# Side-chain swaps in a nanobody designed against magnesium chelatase

The target is a eukaryotic magnesium chelatase.

Target sequence: MKAFEPGLLAKANRGILYVDEVNLLDDHLVDILLDSAASGWNTVEREGVSIKHPARFVLVGSGNPEEGELRPQLLDRFGMHAEIKTVCDASTRFKVVEERLKFDRNPEKFLDKEYDNLEHIRSTIKKAQYLLPKVKLSYEFRLLISQVCSELNIEGLRGDIVVNRAAKAHAALNDNTVVGASDIMSIIVLCLRHRLRKDPLGSAVTSQDKILALFAEKFNDYITL

Starting nanobody sequence: QVQLVESGGGLVQAGGSLRLSCGASGTISSFAFMGWYRQASGKQRELVASISVLGRTKYADSVKGRFTISRDNAKNTVYLQMNSLKPEDTAVYYCKAERYTTDGRYDYWGQGTQVTVSS

Co-folded model of the target and the binder:
């Protein structure tokens, strides 16, 4: 068993901890990372003494599902899950290569050109963080979210809570103080896709399709074209 | 480019049956809802039946008990079994599919198939 170094979590405080190939880590290590991220504290024991230190960070894990899977209980403790696919479109591939070549030719000029764009993004996030405590999610929408989670047979309430929080954050990013159905639609798949039971026989219907169909059914009166 | 193609329309005597089908091409993604609308001459288009990707159905009151909607998710195909047909069922029947993504809702319509019920 590889011992986790406590100093790493202290260094990640107030930041992002990225873990490559998280699905290959020992489950015990994944538990420690998830416990620390959830509590904001890490406990170190040495020679019979227990010491706590701050460990406020965002945990980001990545992995290739073909090389192994986290246990469902561990995977469920992650708030959001995304599937990342290779860019296949020739036009998009060309644009990516062109941007890389521009960067390789003159890194300083490329970074200077992108400065205003990066500052716009930072400003948007800062404004959203300020607005977030003021964002309201109606009782009716909270009930509809829980109905979707219930009908998907999602165990526990973590899915409900994560959708609640993500929808408010999405509204804040768009400079809104009230969560709309479009905010929920934008994030609900990311919040719920990894919490569904697998169909052992396979299915023509993806997790995304199941989630969005129930969302559309429950939020029908609030969705506009 | 998504295309919906209806088939199975035609002329039938009152009390008879028809089976409509509608297949989708140009996409590998499932549709959250598929269904049938109809438009009689001089009237507004109305919902006949719809079915979700999870198999949940909805019917117009005028067709409950006579029409049955079903779908094959693997083929992106929807069917309408129409029994005990009445002259009032005469209309152009349109297939509709609704796709939801995180970016929005997209509606697709077929070109329509004529159903004529003679007395």
């Amino acid at each position: 068993m590889k011992a986790f170094e406590p100093g790493l979590l202290a260094k990640a405080n107030r930041g992002i901890l990225y873990v490559d190939e998280v699905n290959l880590l020992d489950d015990h290590l994944v538990d420690i990372l998830l416990d620390s991220a959830a509590s904001g504290w890490n406990t170190v024991e040495r020679e019979g003494v227990s010491i706590k230190h701050p460990a406020r960070f965002v945990l980001v894990g990545s992995g290739n599902p073909e090389e192994g899977e986290l246990r469902p209980q561990l995977l469920d403790r992650f708030g959001m899950h995304a599937e990342i696919k290779t860019v296949c479109d020739a036009s998009t591939r060309f644009k990516v290569v062109e941007e890389r070549l521009k960067f390789d030719r003159n890194p300083e000029k490329f970074l200077d050109k992108e400065y205003d764009n990066l500052e716009h993004i930072r400003s948007t996030i800062k404004k959203a963080q300020y607005l977030l405590p003021k964002v309201k999610l109606s009782y009716e929408f909270r009930l509809l979210i829980s109905q979707v989670c219930s009908e998907l047979n999602i165990e526990g309430l973590r899915g409900d809570i994560v959708v609640n929080r993500a929808a408010k954050a999405h509204a804040a990013l768009n400079d809104n103080t009230v969560v709309g159905a479009s905010d929920i639609m934008s994030i609900i798949v990311l919040c719920l896709r990894h919490r569904l039971r697998k169909d052992p026989l396979g299915s023509a219907v993806t997790s995304q399709d199941k989630i969005l169909a129930l969302f559309a059914e429950k939020f029908n009166d609030y969705i506009t074209l | 480019q998504v295309q919906l193609v209806e088939s199975g329309g035609g002329l039938v005597q009152a009390g008879g049956s028809l089976r409509l089908s509608c297949g989708a091409s140009g996409t590998i993604s499932s549709f959250a809802f598929m269904g049938w609308y109809r438009q009689a001459s001089g009237k507004q288009r109305e919902l006949v039946a719809s079915i979700s990707v999870l198999g949940r159905t909805k019917y117009a009151d005028s067709v409950k008990g006579r029409f049955t909607i079903s779908r094959d998710n693997a083929k992106n195909t929807v069917y309408l079994q129409m029994n005990s047909l009445k002259p009032e069922d005469t209309a152009v029947y349109y297939c509709k599919a609704e796709r939801y993504t995180t970016d929005g809702r997209y509606d697709y319509w077929g070109q329509g198939t004529q159903v004529t019920v003679s007395s």

All structures and binding effects here are model predictions, and experiments might show something different.

## 1. T102Y

The first step puts tyrosine in place of T102, a residue in the binder's CDR3 loop that rests against target S186. The prediction for T102Y is that binding goes down. The variant cannot be placed reliably on the target, so there are no trustworthy contacts to explain the loss. The starting design is kept.

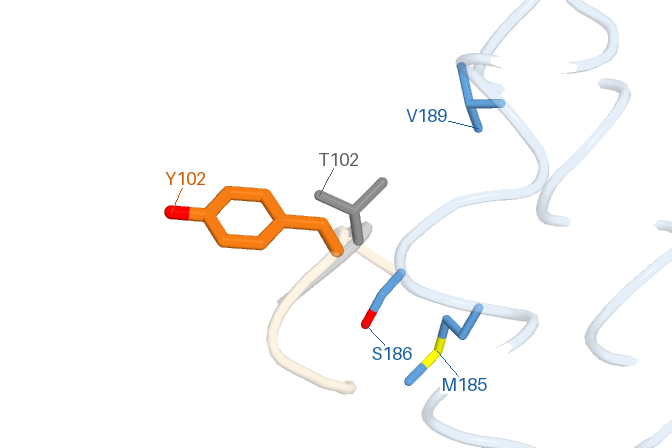
T102Y near target M185, S186 and V189, with the old side chain in gray, the new one in orange and the target's residues in blue. Throughout, dashed lines are the polar contacts of just the one model drawn; some don't hold up in repeat predictions, and the text doesn't count them.

## 2. R56K

Lysine replaces binder R56, which reaches from CDR2 to form salt bridges with target E151 and E217 and lies near the like-charged K218. Predicted binding with R56K holds. Lysine keeps the salt bridges, adds packing against E217 and remains close to K218. Either positive side chain appears to serve here, and the swap is not carried forward.

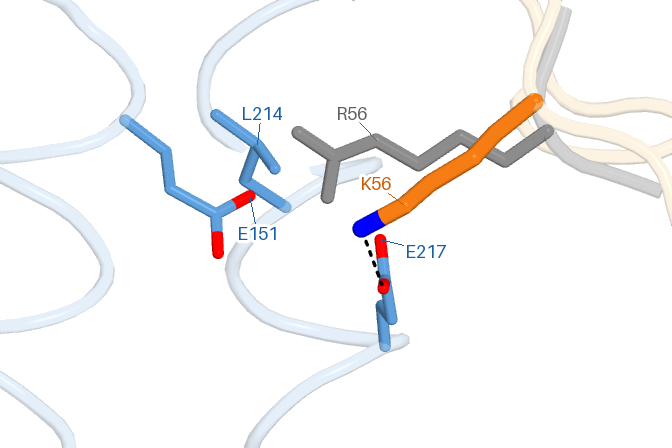
R56K with target E151, L214 and E217.

## 3. V53R

This step exchanges V53 in CDR2, which packs against target V205, for arginine. Should V53R be made, recognition of the target is expected to deteriorate.

The arginine lies against target A213 instead. Binder L54 trades target K210 for E217, binder N73 leaves target V205, and binder S30 loses its hydrogen bond to the backbone of target A204. A long, charged side chain probably suits this small hydrophobic contact poorly and unsettles its neighbors. Valine stays.

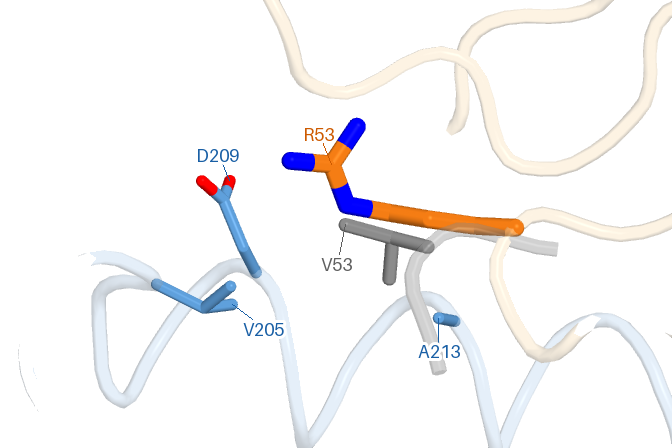
V53R with target V205, D209 and A213.

## 4. G104L

Binder G104 in CDR3, which only grazes target M185, becomes leucine. In the case of G104L, predicted binding suffers. Leucine makes only marginal contact with target M185 and L225, so its bulk adds little packing. The loop may need glycine's backbone freedom, although the contacts do not establish this. Glycine is retained.

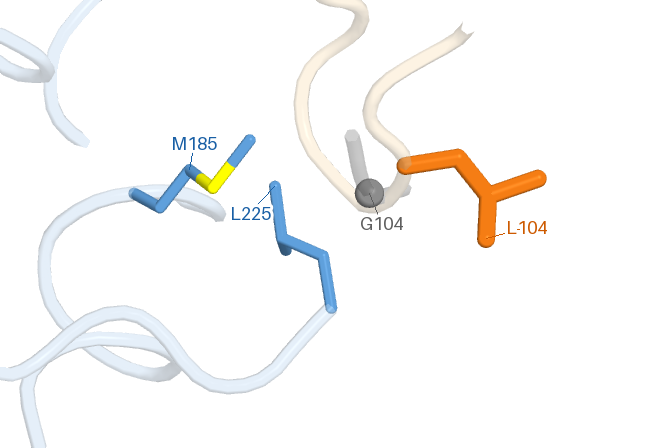
G104L with target M185 and L225.

## 5. S30T

Threonine replaces S30 in CDR1, which hydrogen-bonds to the backbone of target A204 and sits against target D209. The S30T variant is predicted to associate about as readily as the best design so far. Threonine keeps the D209 contact but drops the hydrogen bond, suggesting that this bond contributes little. The swap is not adopted.

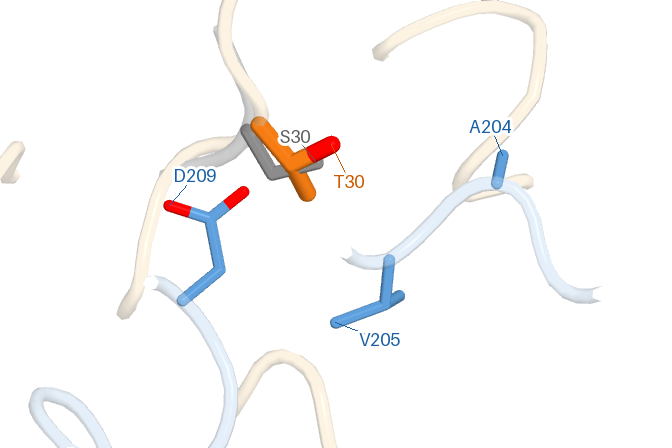
S30T with target A204, V205 and D209.

## 6. F33R

Binder F33 in CDR1, whose ring lies against target A216 and E217, is changed to arginine. When F33R is introduced into the best design so far, modelled binding is weakened.

Despite its positive charge, arginine merely brushes E217 and forms no salt bridge. The A216 contact disappears, as does the hydrogen bond from binder S30 to target A204. Loss of the ring's broad packing surface is the likely cause, and phenylalanine stays.

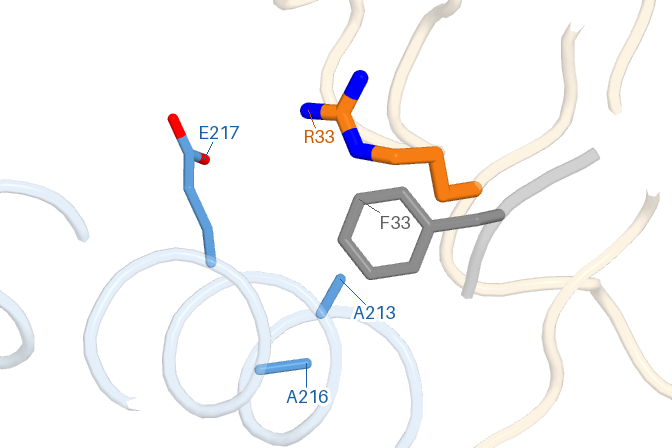
F33R with target A213, A216 and E217.

## 7. R105L

Leucine takes the place of R105 in CDR3, which leans on target L225. The computed call for R105L is that binding is down. Leucine still packs against L225, and the only contact lost is the bond from binder S30 to target A204, which seemed dispensable in step 5. The contacts therefore leave this result unexplained. The starting design remains the best so far.

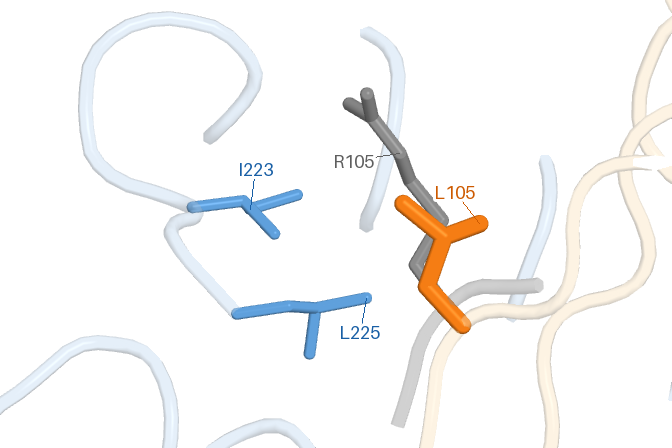
R105L with target I223 and L225.

## 8. L54S

This step substitutes serine for L54 in CDR2, which packs against target K210 and L214. Predicted binding with L54S improves.

Serine hydrogen-bonds to target E217 through both its backbone and its side chain, and the binder shifts on the target. Binder I28 now meets target A204, binder F33 meets N220 and binder S52 meets E217. In exchange, binder F33 leaves target A216, binder V53 leaves V205 and binder S30 loses its bond to A204.

A small hydroxyl-bearing residue is a natural partner for a carboxylate, so the bonds to E217 plausibly drive the gain, perhaps helped by the new pose. L54S is carried forward.

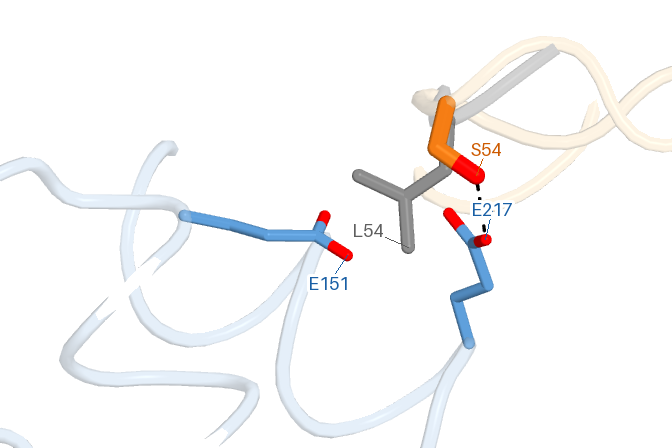
L54S with target E151 and E217, the old binder laid onto the new pose.

## 9. A32P

Proline replaces A32 in CDR1, which sits against target A213. Should A32P be made, recognition of the target is expected to deteriorate sharply. No dependable bound arrangement emerges, so the reason is uncertain. Proline restricts the backbone and removes its amide hydrogen, which could distort the loop where it meets the target helix. Alanine is kept.

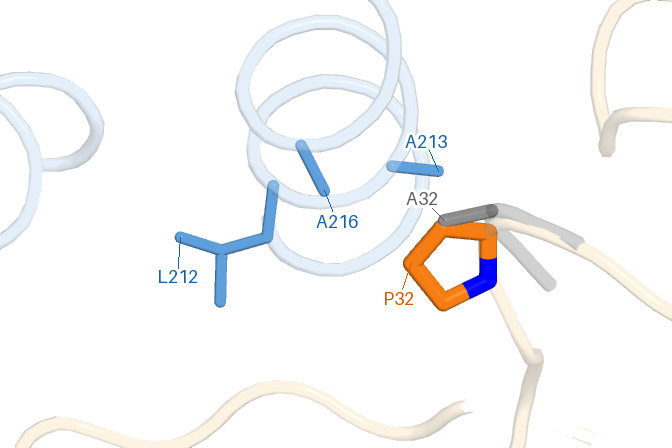
A32P with target L212, A213 and A216.

## 10. S30A+Y100V

Two swaps come together: S30 in CDR1 becomes alanine, and Y100 in CDR3 becomes valine. In the best design so far, S30 touches target D209, while Y100 packs against target M185, A216 and I223. In the case of S30A+Y100V, predicted binding improves.

Binder A30 keeps the D209 contact, and V100 keeps M185 and A216 while giving up I223. Smaller nonpolar side chains may let the loops settle more comfortably, but no new contact explains the gain, and neither swap can be credited alone. Both are carried forward with L54S.

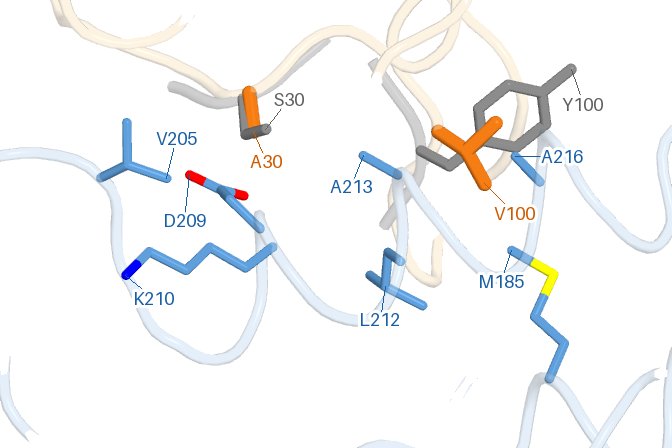
S30A+Y100V with target M185, V205, D209, K210, L212, A213 and A216.

## 11. S29T

Binder S29 in CDR1, in only light contact with target V205 and D209, becomes threonine. The S29T variant is computed to associate about as readily as the best design so far. Threonine gains a hydrogen bond to D209, but that bond may do little more than replace one to water. Serine stays.

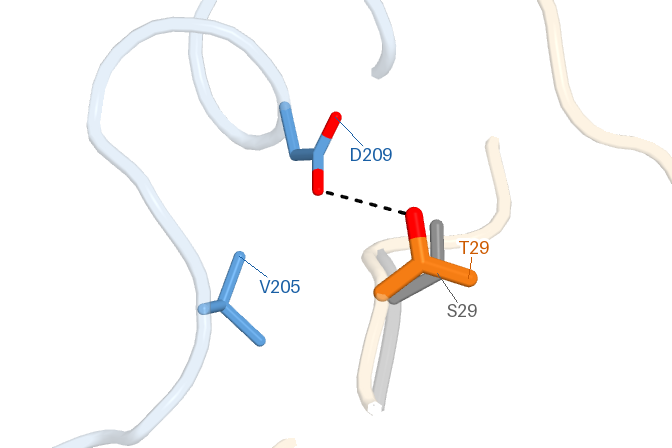
S29T with target V205 and D209.

## 12. S29K

The same binder serine, at the fringe of target V205 and D209, is now changed to lysine. When S29K is introduced, predicted binding is left essentially unchanged. Lysine skims V205 and forms no salt bridge with D209. It probably remains largely in solvent, and the swap is not adopted.

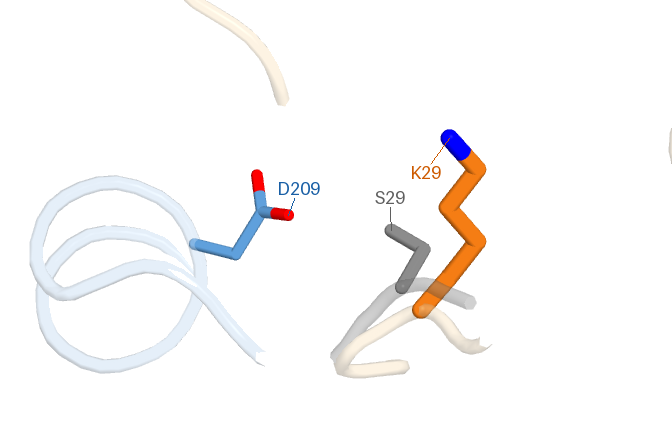
S29K with target D209.

## 13. T102Y

Tyrosine again replaces binder T102, this time in the design carrying S30A+L54S+Y100V, where the threonine only just reaches target M185, Q208 and L212. The prediction for T102Y is that binding goes up.

Tyrosine hydrogen-bonds to the backbone of target M185 and packs against M185, S186, V189, Q208 and L212. Its ring appears to fill a partly hydrophobic site between helical segments that threonine is too short to occupy.

The same swap was unfavorable in step 1, so its effect depends on the intervening changes. The shifted pose or the smaller residue at binder position 100 may give the ring access, but no variant separates these possibilities. T102Y is carried forward.

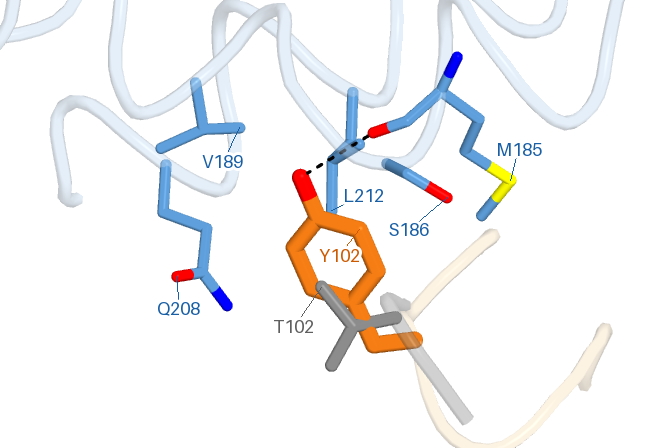
T102Y with target M185, S186, V189, Q208 and L212.

## 14. S29L

Leucine is tried in place of binder S29, which still only brushes target V205 and D209. Modelled binding with S29L holds. Leucine packs against V205, as binder T27 now does, while binder A32 gains target A216 and binder S54 gains target E151. These added contacts bring no clear benefit. With polar, charged and hydrophobic replacements all about neutral, position 29 seems peripheral, and serine is retained.

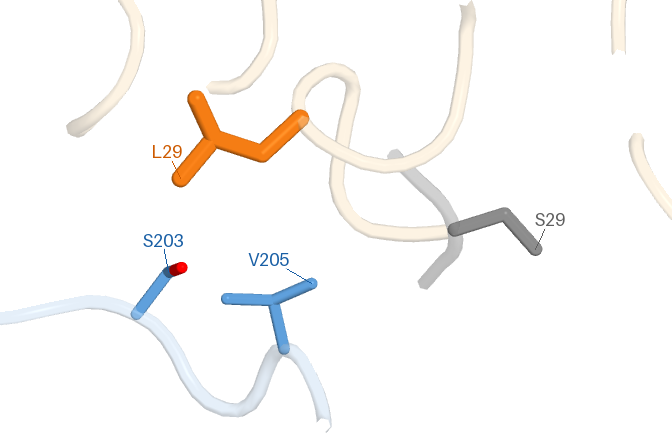
S29L with target S203 and V205, the old binder laid onto the new pose.

## 15. T101L+Y102W

In CDR3, T101 becomes leucine and Y102 becomes tryptophan. T101 grazes target M185 and L212, whereas Y102 bonds to the M185 backbone and nestles among target M185, S186, V189, Q208 and L212. Should T101L+Y102W be made, recognition of the target is predicted to deteriorate greatly.

Binder L101 makes only glancing contact with target M185, D209 and L212. Binder W102 loses the hydrogen bond and the close packing, and scarcely reaches M185 and L212. The larger ring may not fit the tyrosine's site, although the leucine could share responsibility. Neither swap is kept.

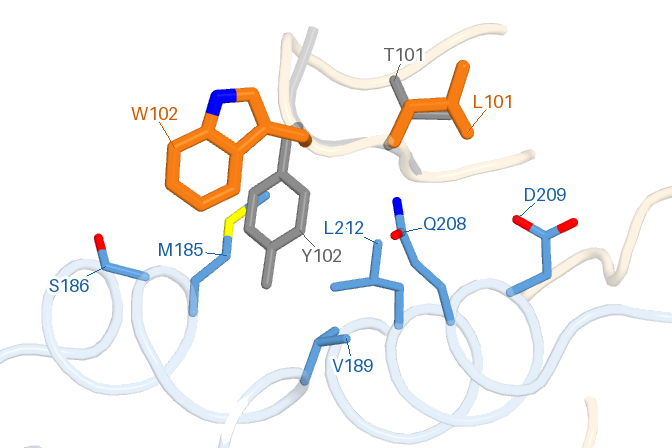
T101L+Y102W with target M185, S186, V189, Q208, D209 and L212.

## The resulting design

The best design overall carries S30A+L54S+Y100V+T102Y. It is predicted to bind far better than the starting nanobody, and its interface is modelled with confidence.

Final sequence: QVQLVESGGGLVQAGGSLRLSCGASGTISAFAFMGWYRQASGKQRELVASISVSGRTKYADSVKGRFTISRDNAKNTVYLQMNSLKPEDTAVYYCKAERVTYDGRYDYWGQGTQVTVSS

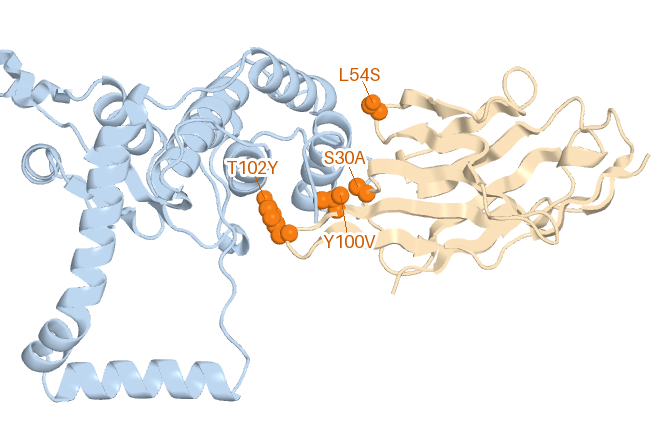
The whole final complex, with the target in pale blue, the binder in pale orange and the side chains that differ from the start as orange spheres.

## What the target wants from a binder

The predictions favor two anchors. One is a small hydrogen-bonding residue at binder position 54, where serine joins binder S52 in engaging target E217. The other is tyrosine at binder position 102, bonded to the backbone of target M185 and packed among the surrounding helical residues. Its benefit appears only with the other retained swaps in place.

Between the anchors, the models favor compact nonpolar side chains: binder A30 against target D209, A32 against A213, V100 against A216, and V53 against A213, L214 and E217. They also favor the aromatic binder F33, which ends up against target E217 and N220.

Binder R105, preferred over leucine, finishes with a hydrogen bond to target N220 and packing against L225. Binder R99 forms a salt bridge with target D209, though no step tests its importance. Binder position 29 tolerates varied chemistry, and position 56 accepts arginine or lysine in the starting design, with its salt bridges absent from the final complex.

The predictions disfavor binder A32P and T101L+Y102W most strongly, followed by arginine at position 33 or 53 and leucine at position 104 or 105.